The target is a DUF5606 domain-containing protein from Flavobacteriales.

Target sequence: MSLEKIIAIAGKPGLFKLVTQTRAGFIAESLIDHKKLSVSIQQNVSVLSEIAIYTLNEELPLKQVFLKIKEKENGQPTRVTSKESKDKLEEYFFEVLPDYDEDRVYVSDIKKVIQWYNLLQKHNLLPELNDGADKKQDEEE

Starting binder sequence: RKERVRNLYNFFIIQARLYVEEGGDDLEDDAKEFYKNLRKIMKRAEEVEDEEELEEAEEKMRSLFSSFFSKLRRKRRRRQ

All structures and binding outcomes here are computer predictions, not measurements.

Trial 1 changes the binder's K to Q at position 32. Predicted affinity is essentially unchanged, so the starting design remains the reference, the best design so far. Neither side chain at this site in helix 2 holds a steady contact with the target. Elsewhere, binder I14 loses its packing against target I7, at no evident cost.

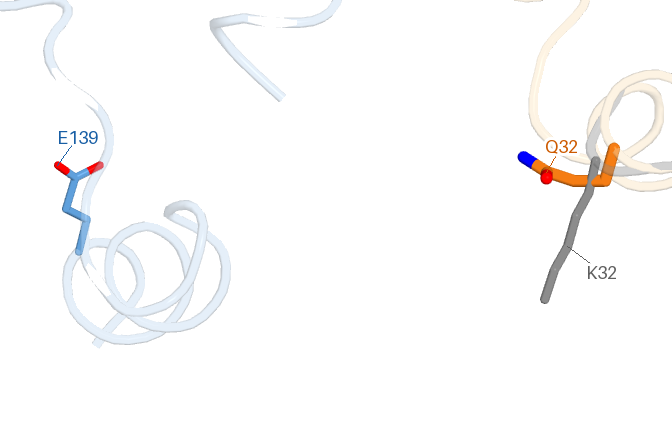
K to Q at position 32 near target E139, with the old side chain in gray, the new one in orange and target residues in blue. These views use one predicted model apiece and draw its polar contacts as dashes; the text goes by what most predictions agree on, which may be fewer bonds.

Trial 2 tries K to R at position 32, and the modelled interface holds level. Arginine keeps the positive charge but also finds no lasting partner on the target. The reference keeps its lysine.

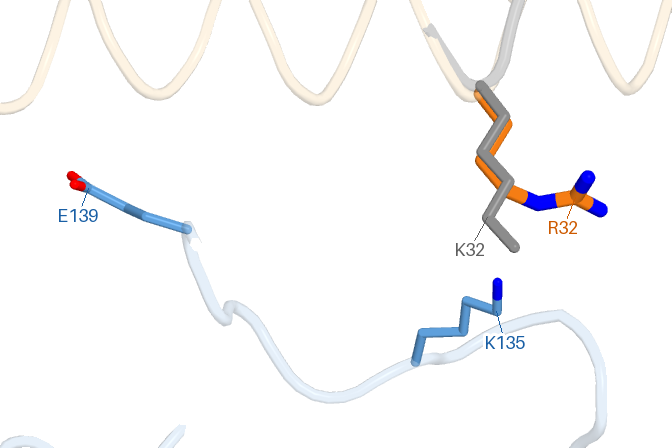
K to R at position 32, with target K135 and E139.

Trial 3 mutates L to Q at position 18, in helix 1. Predicted affinity decreases sharply, and the mutation is dropped. The leucine lies against T20, Q21 and F26 on the target's strands, whereas the glutamine variant cannot be placed with confidence. A polar amide is probably a poor substitute for a hydrocarbon beside the ring of F26.

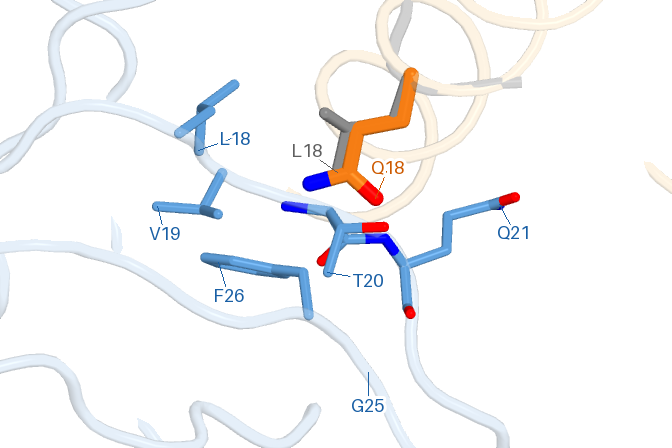
L to Q at position 18, laid onto the reference pose, with target T20, Q21 and F26.

Trial 4 combines F to G at position 11, I to E at position 14 and R to E at position 17. The modelled interface deteriorates severely, leaving no reliable pose, and all three are discarded. In the reference, F11 rests on target G25, F26, S40 and I41, and I14 sits among target I7, L18, F26, V45 and V47. R17 hydrogen-bonds to target S49 and the E4 backbone and forms a salt bridge with E50. Removing a ring, burying a charge and facing one acid with another could each be harmful, but their effects cannot be separated here.

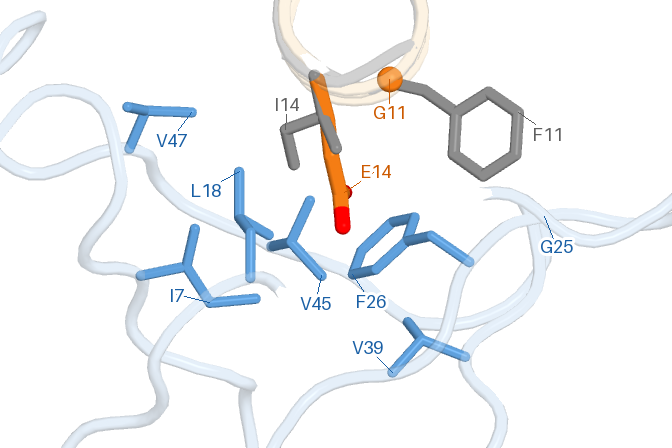
F to G at position 11 and I to E at position 14, laid onto the reference pose, with target I7, L18, G25, F26, V45 and V47.

Trial 5 makes the mutation I to V at position 14. Predicted affinity stays about the same, and the reference stands. The shorter valine still meets target L18 and F26 but no longer reaches I7, V45 or V47. This hydrophobic patch seems to tolerate a slightly smaller nonpolar side chain.

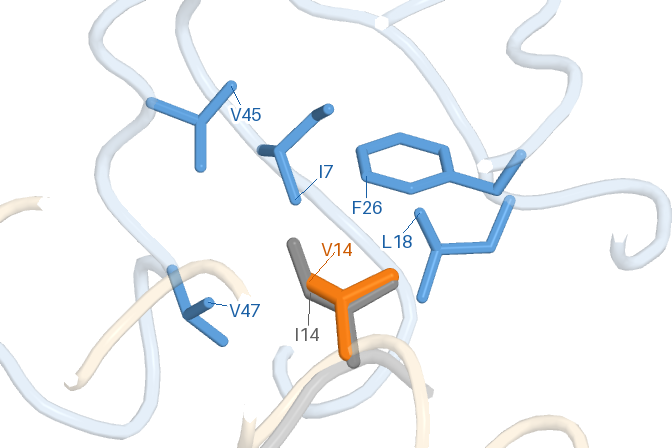
I to V at position 14, with target I7, L18, F26, V45 and V47.

Trial 6 substitutes E to K at position 22, with no appreciable change in the modelled interface. The glutamate's hydrogen bond to target T20 gives way to a lysine that only grazes T20 and Q21, suggesting that this bond contributes little. The reference retains E22.

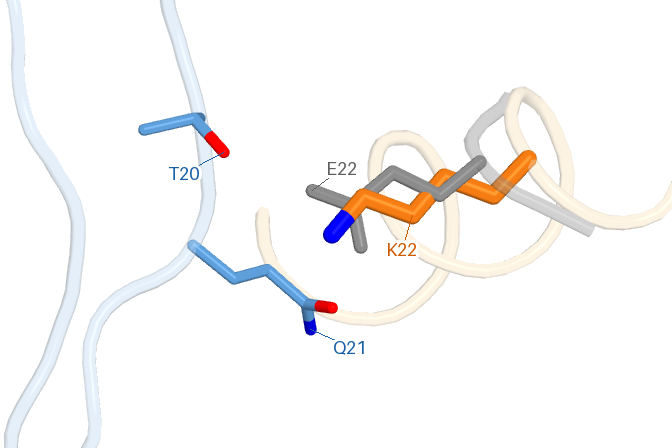
E to K at position 22, with target T20 and Q21.

Trial 7 changes Y to F at position 9, in helix 1. Predicted affinity increases, and this variant becomes the reference. Tyrosine both packs against target E50 and hydrogen-bonds to it, while phenylalanine keeps only the packing. The ring thus appears to be the useful part, though the contacts do not explain why losing the hydroxyl helps.

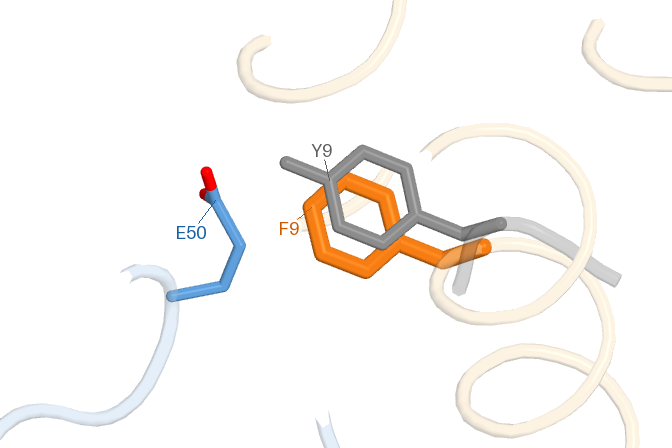
Y to F at position 9, with target E50.

Trial 8 brings together N to H at position 10, Q to L at position 15 and K to R at position 40. The modelled interface improves, and all three join F9 in the reference. Like the asparagine, H10 lies along target V45, S46 and V47; it keeps the backbone hydrogen bond to V47 but loses the one to V45. L15 gives up the glutamine's hydrogen bonds to target Q21 and G25, stays against G25 and adds packing on F26. Binder E22 gains a hydrogen bond to target Q21, while position 40 makes no steady contact before or after. Extra nonpolar cover for F26 is a plausible benefit, but no single mutation can be credited.

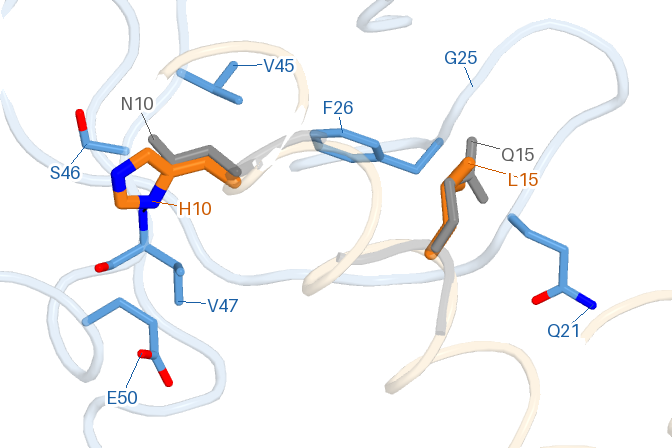
N to H at position 10 and Q to L at position 15, with target Q21, G25, F26, V45, S46 and V47.

Trial 9 pairs L to M at position 15 with K to R at position 43. Predicted affinity hardly moves, and neither is kept. Methionine packs on target G25 but not F26, which cautions against giving the leucine's F26 contact too much weight. Position 43, in helix 2, has no stable partner either way.

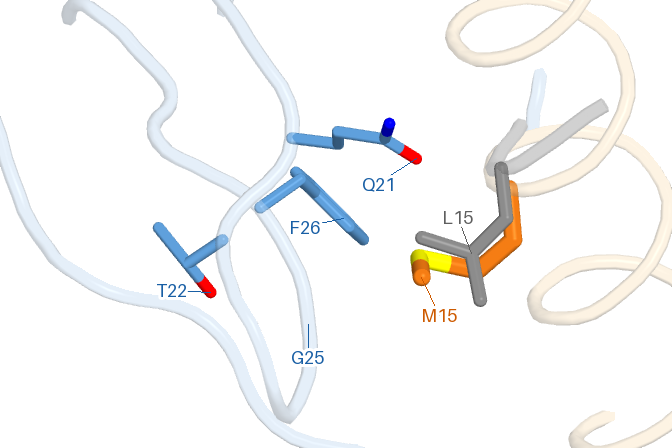
L to M at position 15, with target Q21, T22, G25 and F26.

Trial 10 introduces F to L at position 9, L to A at position 15 and R to V at position 17. There is a large decrease in predicted affinity, so the reference stays. L9 loses hold of target E50, and A15 leaves G25 and F26, merely brushing Q21. V17 skims target E4 and K5 and cannot reproduce the arginine's hydrogen bonds or its salt bridge with E50. Binder I13 now packs on E50, but binder E22 loses its bond to Q21. Any or all of these losses may account for the decline.

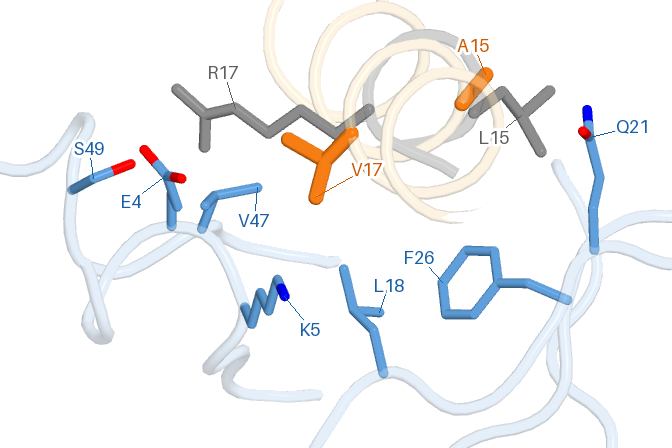
R to V at position 17 and L to A at position 15, with target E4, K5, Q21, F26 and S49.

Trial 11 mutates K to R at position 36. The modelled interface is much as before, and the mutation is set aside. Neither basic side chain engages the target steadily from this site in helix 2.

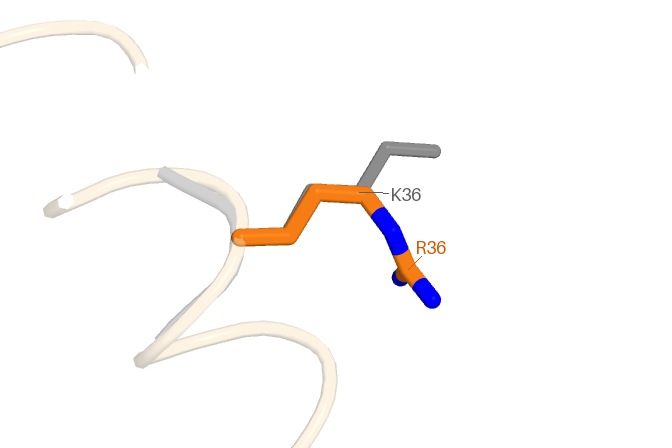
K to R at position 36, with no target residue close enough to draw.

Trial 12 combines K to Q at position 60 and F to Y at position 69, leaving predicted affinity about level. Both sites are in helix 3 and lack steady target contacts before and after. The reference is unchanged.

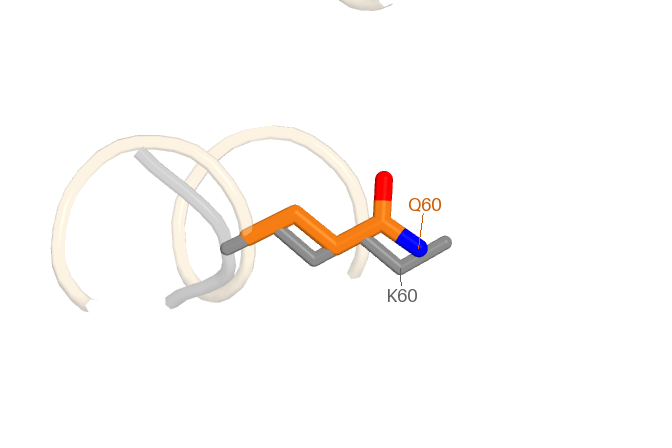
K to Q at position 60, with no target residue in range.

Trial 13 tries L to M at position 27. The modelled interface shows no real change, and leucine stays. The mutation exchanges one nonpolar residue for another in helix 2, and neither settles against the target.

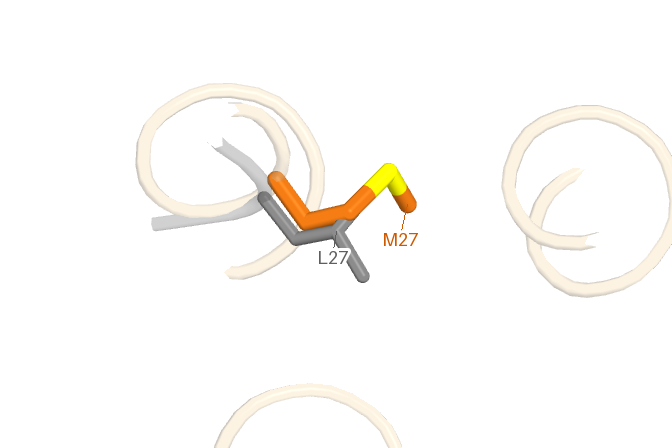
L to M at position 27, with no target residue nearby.

Trial 14 makes the mutations H to F at position 10, L to K at position 15 and L to V at position 18. Predicted affinity decreases steeply, no dependable pose emerges, and the set is rejected. Phenylalanine cannot supply the histidine's hydrogen bond to the backbone of target V47. Lysine brings a charge to where leucine covered G25 and F26, and valine may be too short to span T20, Q21 and F26. Which matters most is unresolved.

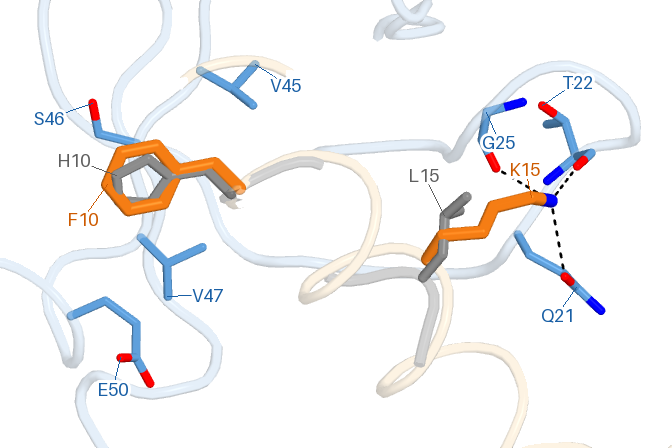
H to F at position 10 and L to K at position 15, laid out with target Q21, G25, V45, S46 and V47.

Trial 15 couples F to L at position 9 with L to M at position 18. The modelled interface deteriorates greatly, and neither is carried forward. With no confident placement, the fate of the contacts with target E50 and with T20, Q21 and F26 is unknown. Both replacements are nonpolar, so shape probably matters as well as hydrophobicity. L9 also appears in trial 10, but neither mutation is tested alone.

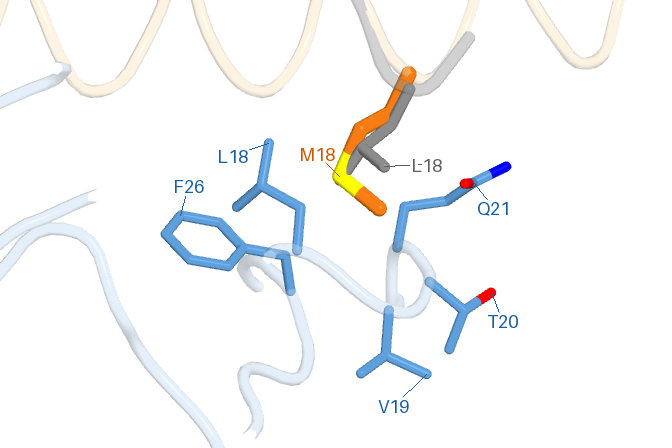
L to M at position 18, with target L18, T20, Q21 and F26.

Trial 16 changes R to G at position 1 and L to V at position 72. Predicted affinity increases, and both enter the reference. Position 1 is in the N-terminal loop and position 72 in helix 3. Neither has a steady target contact before or after, so the contacts do not explain the gain.

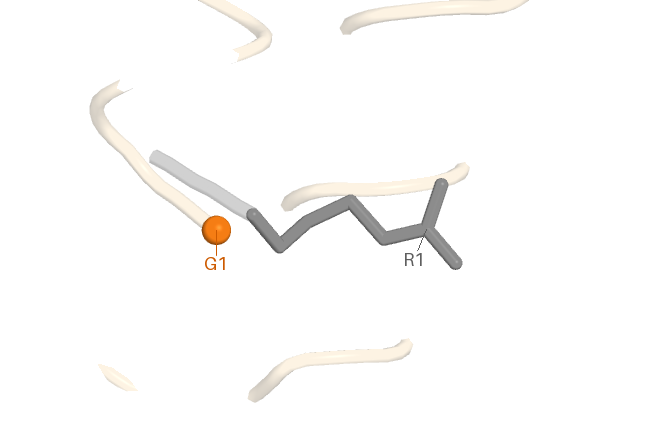
R to G at position 1, with no target residue close enough to draw.

Trial 17 substitutes E to Q at position 22. The modelled interface holds steady, and the reference keeps glutamate. Both side chains hydrogen-bond to target Q21, so the negative charge appears dispensable, in keeping with trial 6.

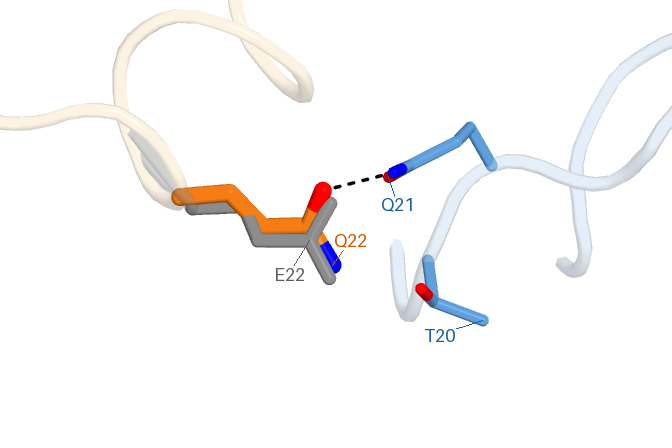
E to Q at position 22, with target T20 and Q21.

Trial 18 groups D to A at position 30, K to R at position 43 and R to E at position 76. Predicted affinity is little changed, and none is retained. The first two sites, in helix 2, form no lasting target contacts. In helix 3, the glutamate loses only the arginine's glancing touch on target Q21.

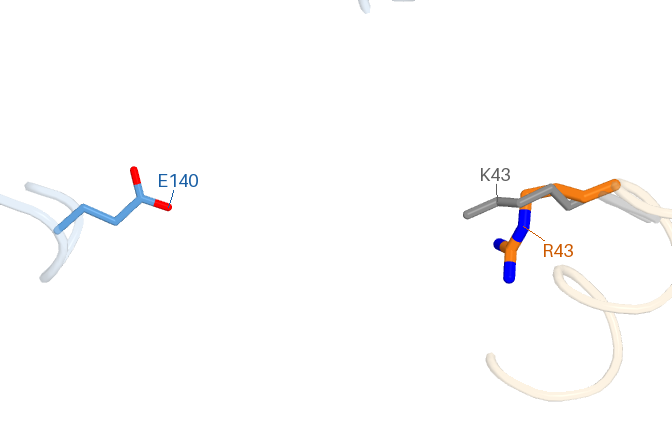
K to R at position 43, with target E140.

Trial 19 repeats K to Q at position 60 and F to Y at position 69 on the current reference. Again the modelled interface is about the same, and the pair is dropped. Neither site gains a target contact, and binder L15 loses its packing on target F26 without apparent penalty.

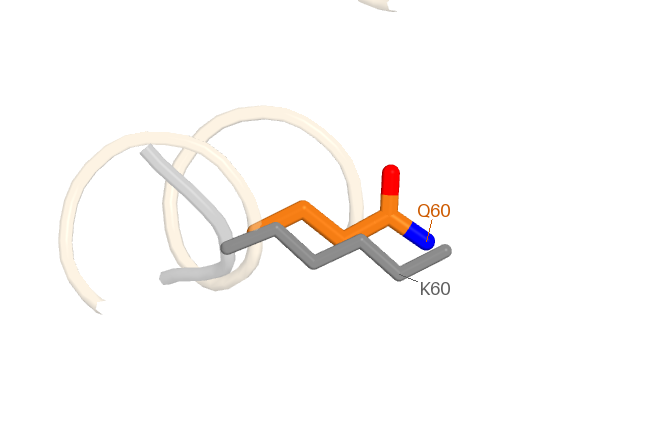
K to Q at position 60, with no target residue within range.

The best design overall comes from trial 16. It carries G1, F9, H10, L15, R40 and V72, has a confidently modelled interface, and far exceeds the start in predicted affinity.

Final binder sequence: GKERVRNLFHFFIILARLYVEEGGDDLEDDAKEFYKNLRRIMKRAEEVEDEEELEEAEEKMRSLFSSFFSKVRRKRRRRQ

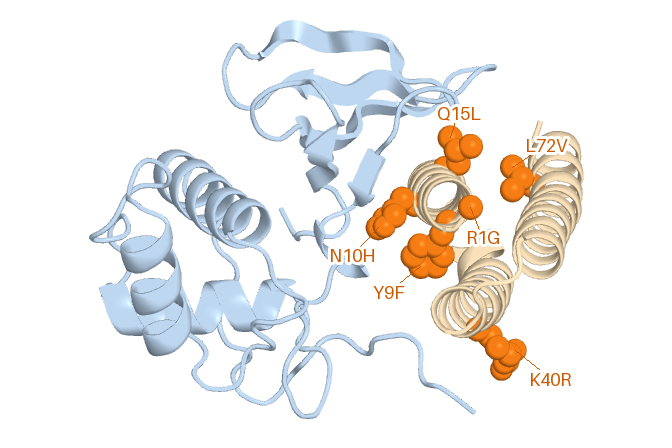
The whole final complex, with the target in pale blue, the binder in pale orange and side chains that differ from the start as orange spheres.

Against this target, the predictions favor an interface carried by helix 1, with nonpolar side chains gathered around target F26. These are phenylalanine at position 11, isoleucine or valine at 14, leucine or methionine at 15, and leucine at 18, with L8 covering target I41 alongside. Polar side chains meet the target's backbone: N7 bonds to I41, Q43 and V45, and H10 to V47. Target E50 is flanked by a ring at position 9, preferably phenylalanine, and by salt bridges from R17 and from R39 in helix 2, which also reaches target D138. Binder E21 pairs with target K5, although positions 7, 8, 21 and 39 are never varied.

Position 22 and most sampled sites in helices 2 and 3 tolerate change. The predictions argue most directly against glutamine at position 18. On the evidence of combined mutations only, they also discourage replacing the rings at 9 and 11, putting charges at 14 or 15, reshaping L18, and giving up the polar contacts of H10 or R17.